The target is a RidA family protein from Actinomycetes.

Target sequence: MVSTSHNPADTQPPAPGFAHATSATGSRIIHISGQVGTDASGRVVAGGLAAQTTQALLNLGRALEAAGGKAADLVSVRFYVVDWDPSKFEALGAAGAAARVHYEFPETAVTLVGVAALFTPEHLIEIEGVAVAD

Starting minibinder sequence: DDLVEETVYITVRKDGSQIVRDADGNEVARYDAADNDIYVIDSYYYPYFADIVEAINELLGEEGTYVFRVRRRR

The two are predicted to dock like this:
């Protein structure tokens, strides 16, 4: 079931792809483990943060499909970015646009935080999500 | 029917950098081996970025010029 975005009229306007809250009704909650920028062979893709973010979002869509959901069922995502600074925001935006070619992710609730490290030193980003489906 | 396709030409240099060009020879993206980063030069190619990333990764360790089809959703 498609989620609904909720943005208070008297607060900061949401950034593209972001909603202040999302809600959905459905019979199943799908938790998607953090996805990283690895290809089908398990190699970390070359191309830095933009490439790894793109691949992680594609992996998120694949994991969602494996659980019987679809891109429109996504209600929230969390981005964990190594050594975050605001200059990296453009790379995430480019990756989001690219990934939406393959998985039409809706506006979701979004959290982004910087972290000191991820499980493997080569990983620059990890993305987890929650979806609601029937 | 949902996909639009473009042809790109990717030249892999000896230093491992890769230059992505359209059919007219214009640089549209680049992989910088020293930085391990991909730059999109022509914003028209942002929707094709996932396929460009895949093509660049396929060519790691190669040298020469290669032809790829890259796709976007209409």

All structures here are computed, and every statement about binding comes from a prediction of the interface, not from a measurement.

The first mutant carries Ala50Asp, and predicted binding is reduced. In the baseline, the best design so far, Ala50 sits on the binder's first helix and just grazes the target's Thr54, Leu58, Ala98 and His102. With aspartate, the model cannot place the binder reliably. A carboxylate is costly to strip of water, which probably makes it a poor match for this largely nonpolar patch.

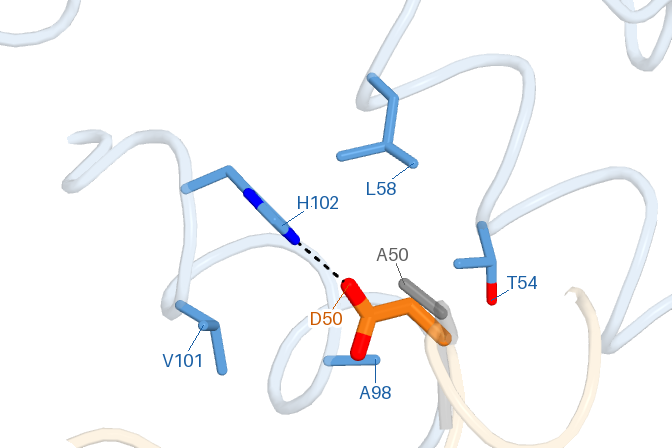
Ala50Asp near target Thr54, Leu58, Ala98 and His102, with the old side chain in gray, the new one in orange and target residues in blue. These views use one predicted model apiece and draw its polar contacts as dashes; the text counts only contacts that most of the models share.

Ile38Trp, on the binder's fourth strand, is predicted to be deleterious. Isoleucine rests against Gly47 in a target loop, whereas the tryptophan mutant has no dependable docked position. Glycine lets a partner come right up to the backbone, and an indole ring may be too large for so close an approach.

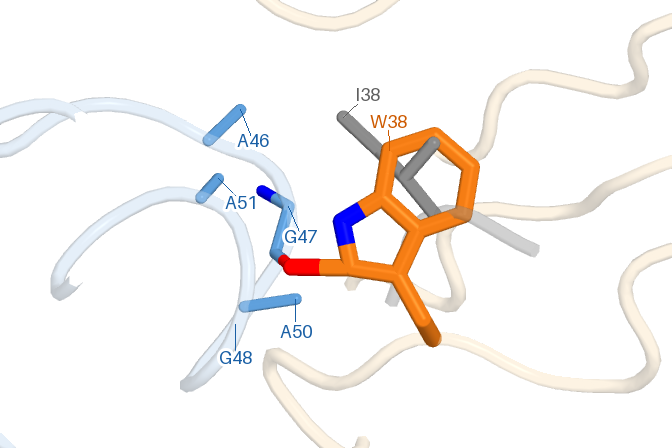
Ile38Trp beside target Ala46, Gly47, Gly48, Ala50 and Ala51.

With Ala50Thr and Leu60Phe together, the modelled interface deteriorates. The binder's Ala50 lies at the edge of the target's helices, and Leu60, in a loop, leans on target Ala46. Both replacements add bulk and the docking becomes uncertain, but either could be responsible.

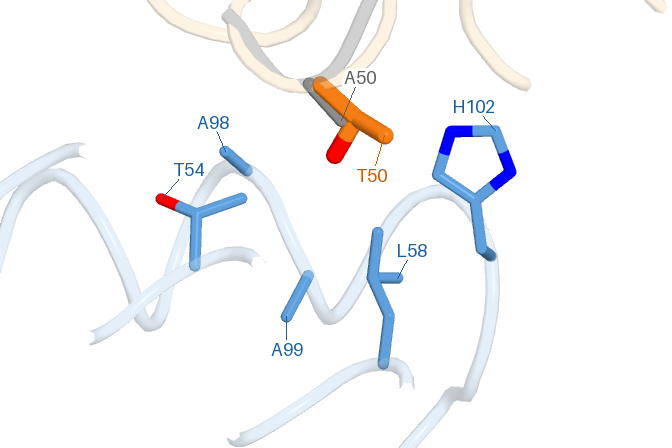
Ala50Thr overlaid on the baseline pose, near target Thr54, Leu58, Ala98 and His102.

Phe49Leu, in the binder's first helix, improves predicted binding. Phenylalanine lies against target Ala50 and Ala98. Leucine keeps the Ala50 contact and exchanges Ala98 for Ala94, while the binder's Tyr46 gains contact with target Glu90. A branched aliphatic side chain seems to fit between these alanine-rich helices better than a flat ring. This mutant becomes the baseline.

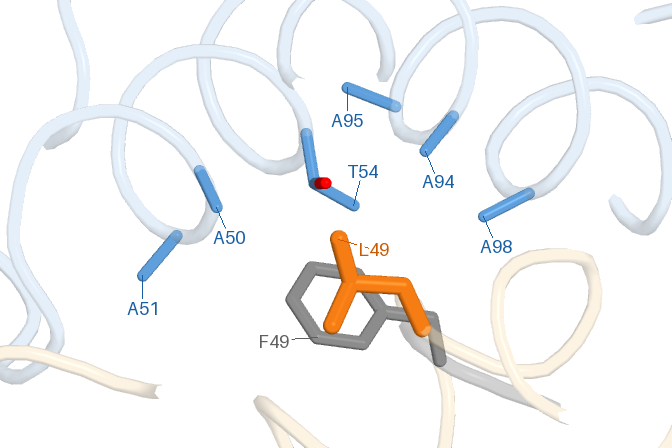
Phe49Leu among target Ala50, Ala51, Thr54, Ala94, Ala95 and Ala98.

Combining Tyr46His with Val53Leu reduces predicted binding. On the binder's first helix, Tyr46 hydrogen-bonds to target Glu90 and touches Ala94, and Val53 meets target Ala51. The mutant yields no trustworthy complex. Histidine may not reproduce the tyrosine's contacts, or leucine may be too long for the space at Ala51.

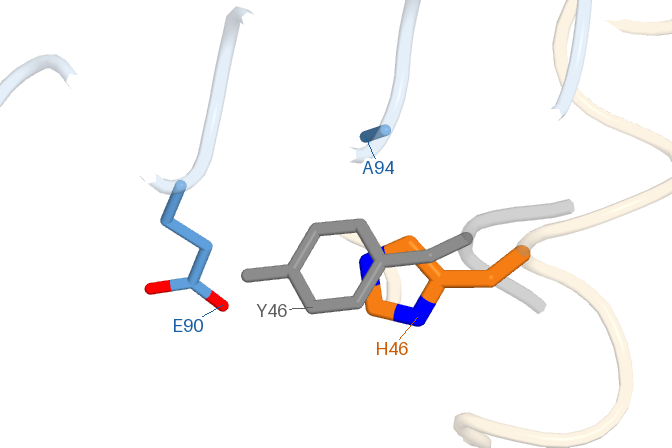
Tyr46His with target Glu90 and Ala94.

The pair Asn36Tyr and Asp37Asn, on the binder's fourth strand, is predicted to be deleterious. Asn36 holds the target loop in two ways: its side chain hydrogen-bonds to the backbone of Gly47, and its main chain to that of Gly48. Tyrosine makes main-chain bonds to both glycines but loses the side-chain bond. Position 37 only skims the loop before and after, so that loss is the likelier cause, although the removed charge could also matter.

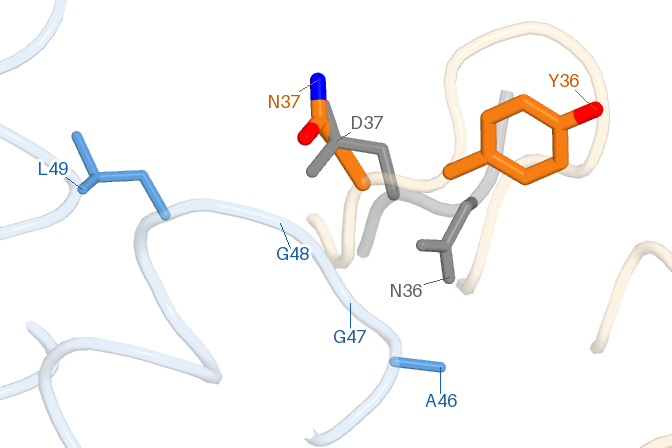
Asn36Tyr and Asp37Asn alongside target Ala46, Gly47, Gly48 and Leu49.

When Ala50Tyr is paired with Asn57Arg, the modelled interface deteriorates sharply. In the baseline, the binder's Ala50 touches target Ala98. Asn57, further along the same helix, nestles against target Val45 and Ala46 and hydrogen-bonds to the Ala46 backbone. No convincing arrangement survives, plausibly because one or both larger side chains crowd these close contacts.

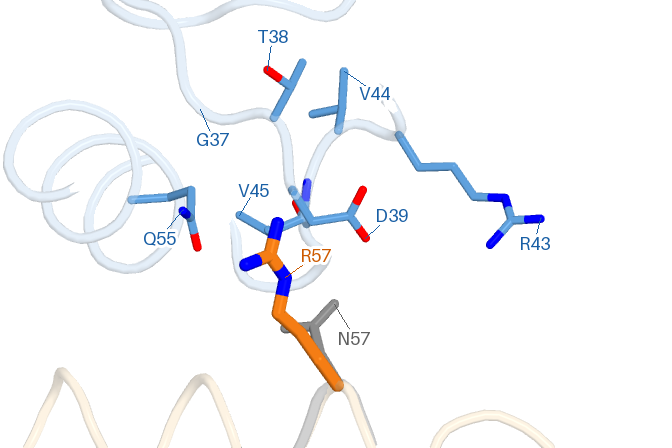
Asn57Arg overlaid on the baseline pose, near target Asp39, Arg43, Val44, Val45 and Gln55.

Leu49Ala greatly reduces predicted binding. The binder's leucine spans target Ala50 and Ala94, and trimming it to a methyl group leaves the model unsure where the binder sits. Since the target offers only short side chains at these contacts, the binder apparently has to supply the hydrophobic volume. Of the three residues seen here, leucine fares best, phenylalanine next and alanine worst.

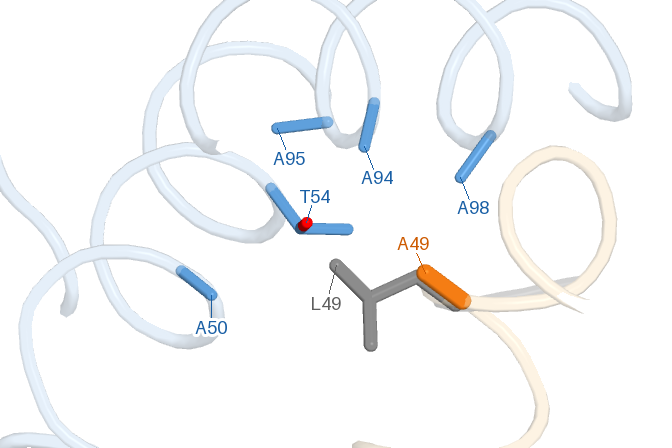
Leu49Ala overlaid on the baseline pose, with target Ala50, Thr54, Ala94, Ala95 and Ala98.

Tyr46Lys with Asn57Ser is predicted to be strongly deleterious. The binder's Tyr46 engages target Glu90 and Ala94, and Asn57 bonds to the target loop. Lysine could in principle pair with Glu90, yet no reliable complex emerges. Serine may be too short to replace the asparagine's hydrogen bond, though the two effects cannot be separated.

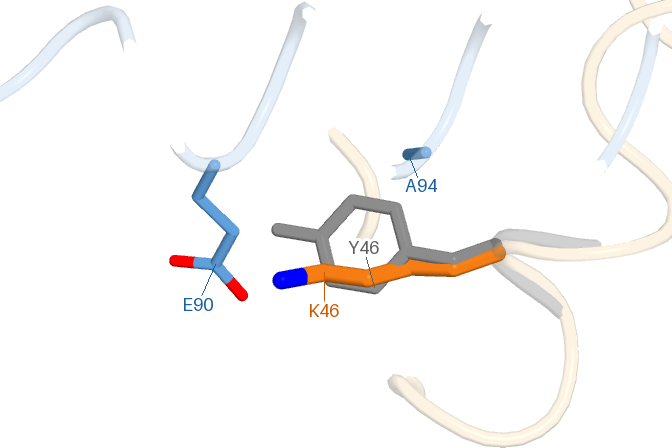
Tyr46Lys overlaid on the baseline pose, near target Glu90 and Ala94.

For Asp37Glu with Tyr46Ala, the modelled interface improves. The binder's Glu37 brushes target Gly47, Gly48 and Leu49 just as aspartate does. Alanine at binder position 46 gives up the tyrosine's hydrogen bond and contact with target Glu90, keeping only Ala94. That bond is evidently dispensable. A smaller residue may let the helix settle more comfortably, but the contacts do not explain the gain. Both mutations enter the baseline.

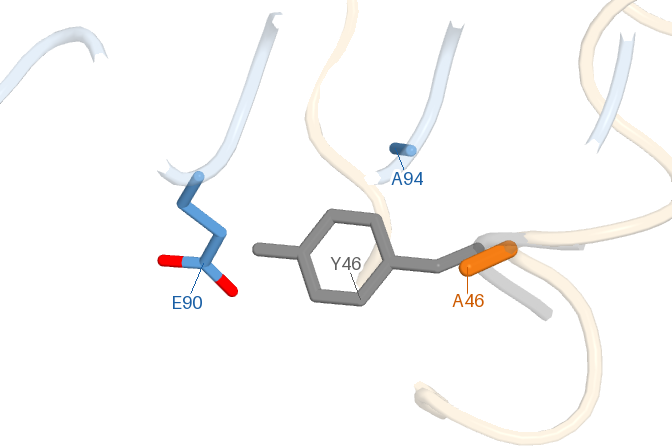
Tyr46Ala facing target Glu90 and Ala94.

Asp1Lys and Asn57Trp together reduce predicted binding severely. The binder's first residue has no lasting contact with the target, so suspicion falls on position 57. Tryptophan puts a bulky ring where a small amide fits against target Val45 and Ala46, and the binder's placement becomes unreliable.

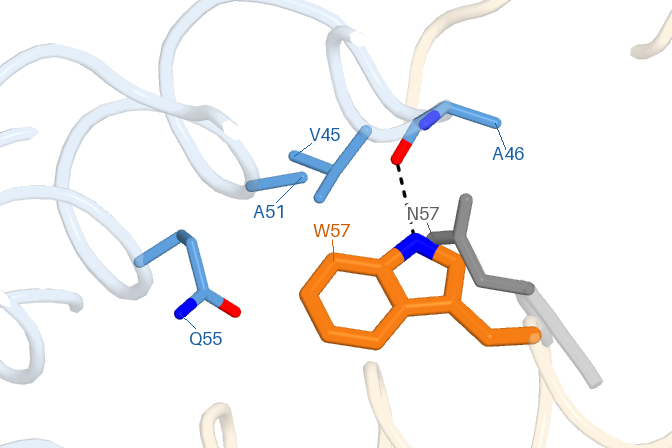
Asn57Trp near target Val45, Ala46, Ala51 and Gln55.

Asp22Asn leaves predicted binding essentially unchanged. Neither residue in this binder loop makes sustained contact with the target, so removing the charge has little to act on. The baseline keeps Asp22.

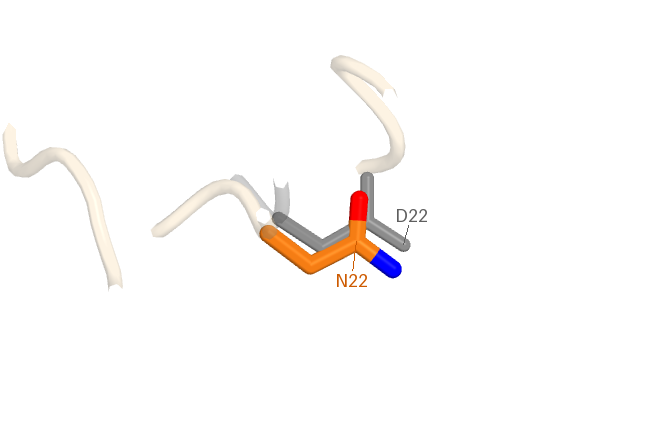
Asp22Asn, with no target residue close enough to be drawn.

With Glu37Lys and Pro47Ala, the modelled interface deteriorates markedly, and the docking is no longer well defined. Both binder residues are peripheral: Glu37 skirts the target's glycine loop, and Pro47 lightly touches target Ala97, Ala98 and Val101. Such slight contacts do not account for the loss. Reversing a charge or removing a proline that shapes the helix might act indirectly.

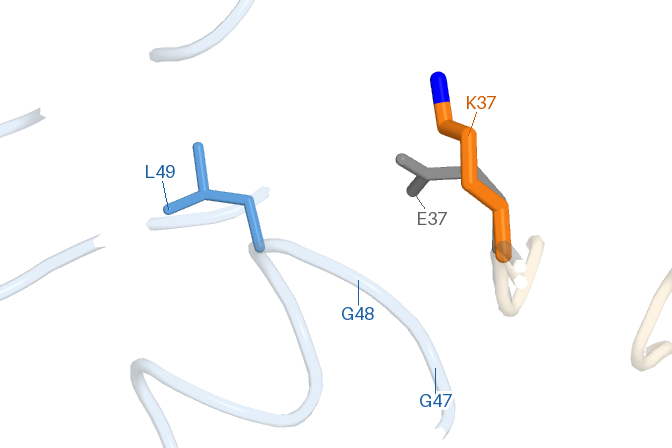
Glu37Lys overlaid on the baseline pose, beside target Gly47, Gly48 and Leu49.

Asn36Asp combined with Ser43Lys is predicted to be beneficial. Aspartate is nearly the same shape as asparagine and preserves both hydrogen bonds to target Gly47 and Gly48. On the binder's first helix, Ser43 has no stable partner, whereas lysine reaches target Glu90 and forms a salt bridge. That bridge is a plausible source of the gain, although aspartate may also accept its backbone hydrogen bond more strongly. Both mutations are carried forward.

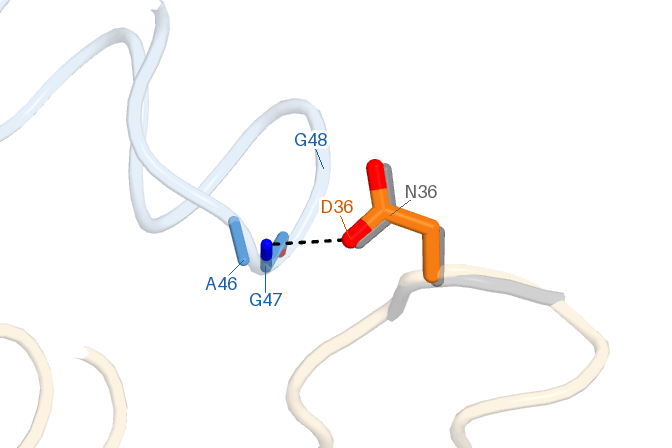
Asn36Asp against target Ala46, Gly47 and Gly48.

The double mutant Tyr39Arg and Glu62Leu is predicted to be neutral. These binder positions, on the fourth strand and in a loop, stay out of regular contact with the target before and after, which probably explains why such different chemistry has so little effect. Neither mutation is kept.

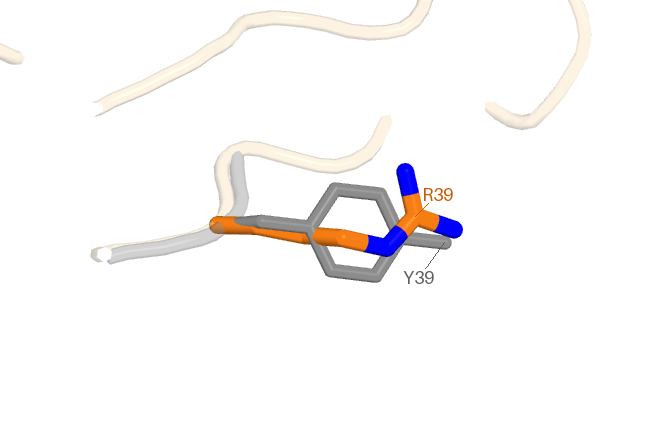
Tyr39Arg, with no target residue near enough to be shown.

Introducing Tyr48Gln and Leu60Gln improves predicted binding. The binder's Tyr48 only grazes target Ala98, and Gln48 makes no persistent contact. Gln60 touches target Ala46 more lightly than leucine does. Elsewhere, binder Val53 gains contact with target Val45, while binder Pro47, Leu49 and Ala50 loosen from target Ala97, Ala50 and Ala98, respectively. The helix may shift toward the target loop, with polar residues suiting the exposed rim, but the contacts give no clear explanation. This mutant becomes the baseline.

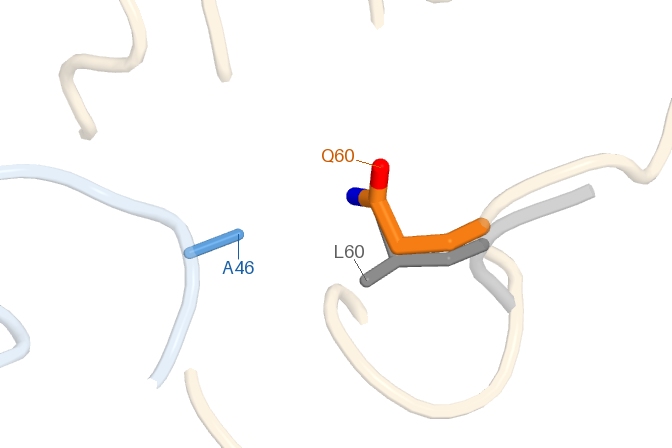
Leu60Gln next to target Ala46.

After Asp36Arg, the modelled interface deteriorates. Arginine retains the main-chain bond to target Gly48 but loses the side-chain bond to Gly47, and the binder's Tyr31 loses its contact with target Ala46. This single mutation agrees with the earlier tyrosine result: position 36 appears to need a short side chain that can accept a hydrogen bond from the loop's backbone.

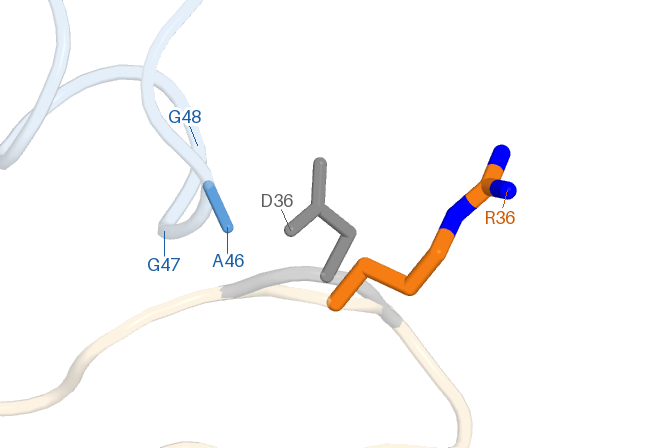
Asp36Arg beside target Ala46, Gly47 and Gly48.

Predicted binding is much reduced by Tyr31Lys together with Asn57His. Tyr31, on the binder's third strand, covers target Ala46 and Gly47, and Asn57 grips the same loop. The mutant alters both supports and cannot be docked with confidence. Every replacement of Asn57 so far accompanies a large loss, which suggests that it matters, though each comes with a second mutation.

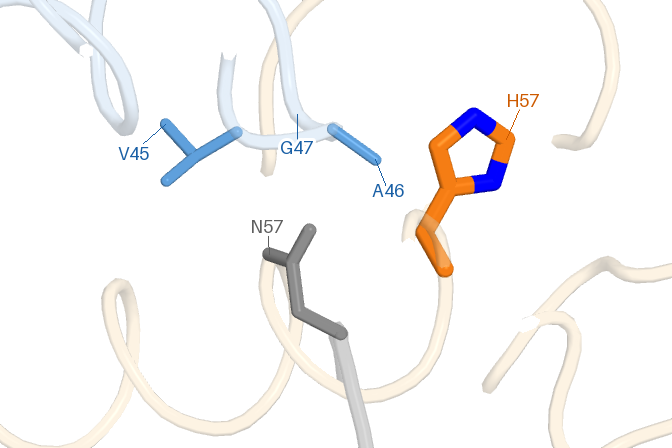
Asn57His overlaid on the baseline pose, near target Val45, Ala46 and Gly47.

Ala46Tyr with Val53Ile is predicted to be highly deleterious, and no settled complex is found. In the baseline, the binder's Ala46 touches target Ala94, and Val53 fits between target Val45 and Ala51. Tyrosine is tolerated at position 46 in earlier baselines, so isoleucine's extra carbon may be the problem. The surroundings have since changed, however, and the tyrosine may no longer fit.

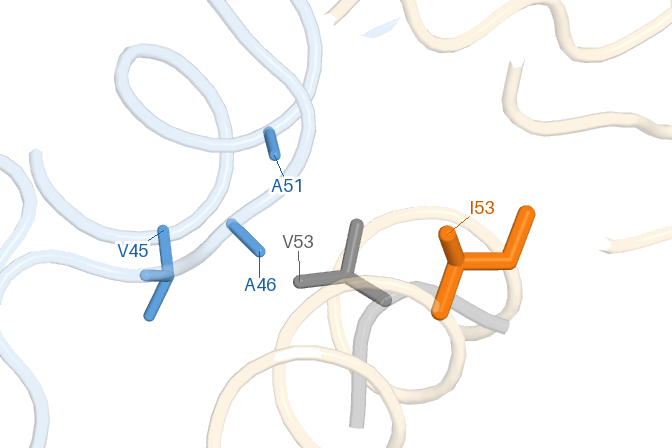
Val53Ile overlaid on the baseline pose, with target Val45, Ala46 and Ala51.

The best design overall carries Asn36Asp, Asp37Glu, Ser43Lys, Tyr46Ala, Tyr48Gln, Phe49Leu and Leu60Gln. Its interface is modelled with confidence, and its predicted binding is greatly improved over the start.

Final sequence: DDLVEETVYITVRKDGSQIVRDADGNEVARYDAADDEIYVIDKYYAPQLADIVEAINELQGEEGTYVFRVRRRR

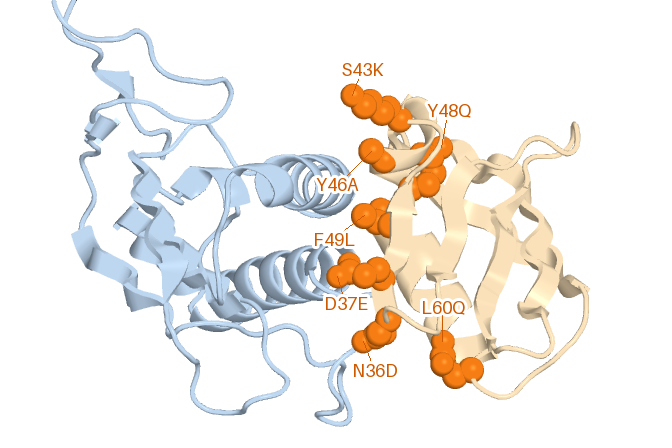
The whole final complex, with the target in pale blue, the binder in pale orange and side chains that differ from the start as orange spheres.

The predictions favor a binder that holds the target's Val45 to Gly48 loop through its backbone. That calls for short hydrogen-bonding side chains, aspartate or asparagine at binder position 36 and asparagine at 57, with Tyr31 and Ile38 lying against the loop and the main chain of Ile38 bonding to Gly47.

Along the binder's helix, they favor compact nonpolar residues: leucine at 49 and alanine at 46 against target Ala94, valine at 53 against target Val45 and Ala51, and alanine at 50. At the edges, binder Arg73, never mutated, bonds to the backbone of target Val101 and forms a salt bridge with Glu104. Glutamines at 48 and 60 and lysine at 43 belong to beneficial pairs, although the lysine's bridge to target Glu90 is not among the final design's steady contacts.

The clearest things to avoid, according to the predictions, are arginine at binder position 36, tryptophan at 38, alanine at 49 and aspartate at 50. Evidence from paired mutations also argues against replacing Asn57, enlarging Ala50 or Val53, or combining lysine at 37 with the loss of Pro47.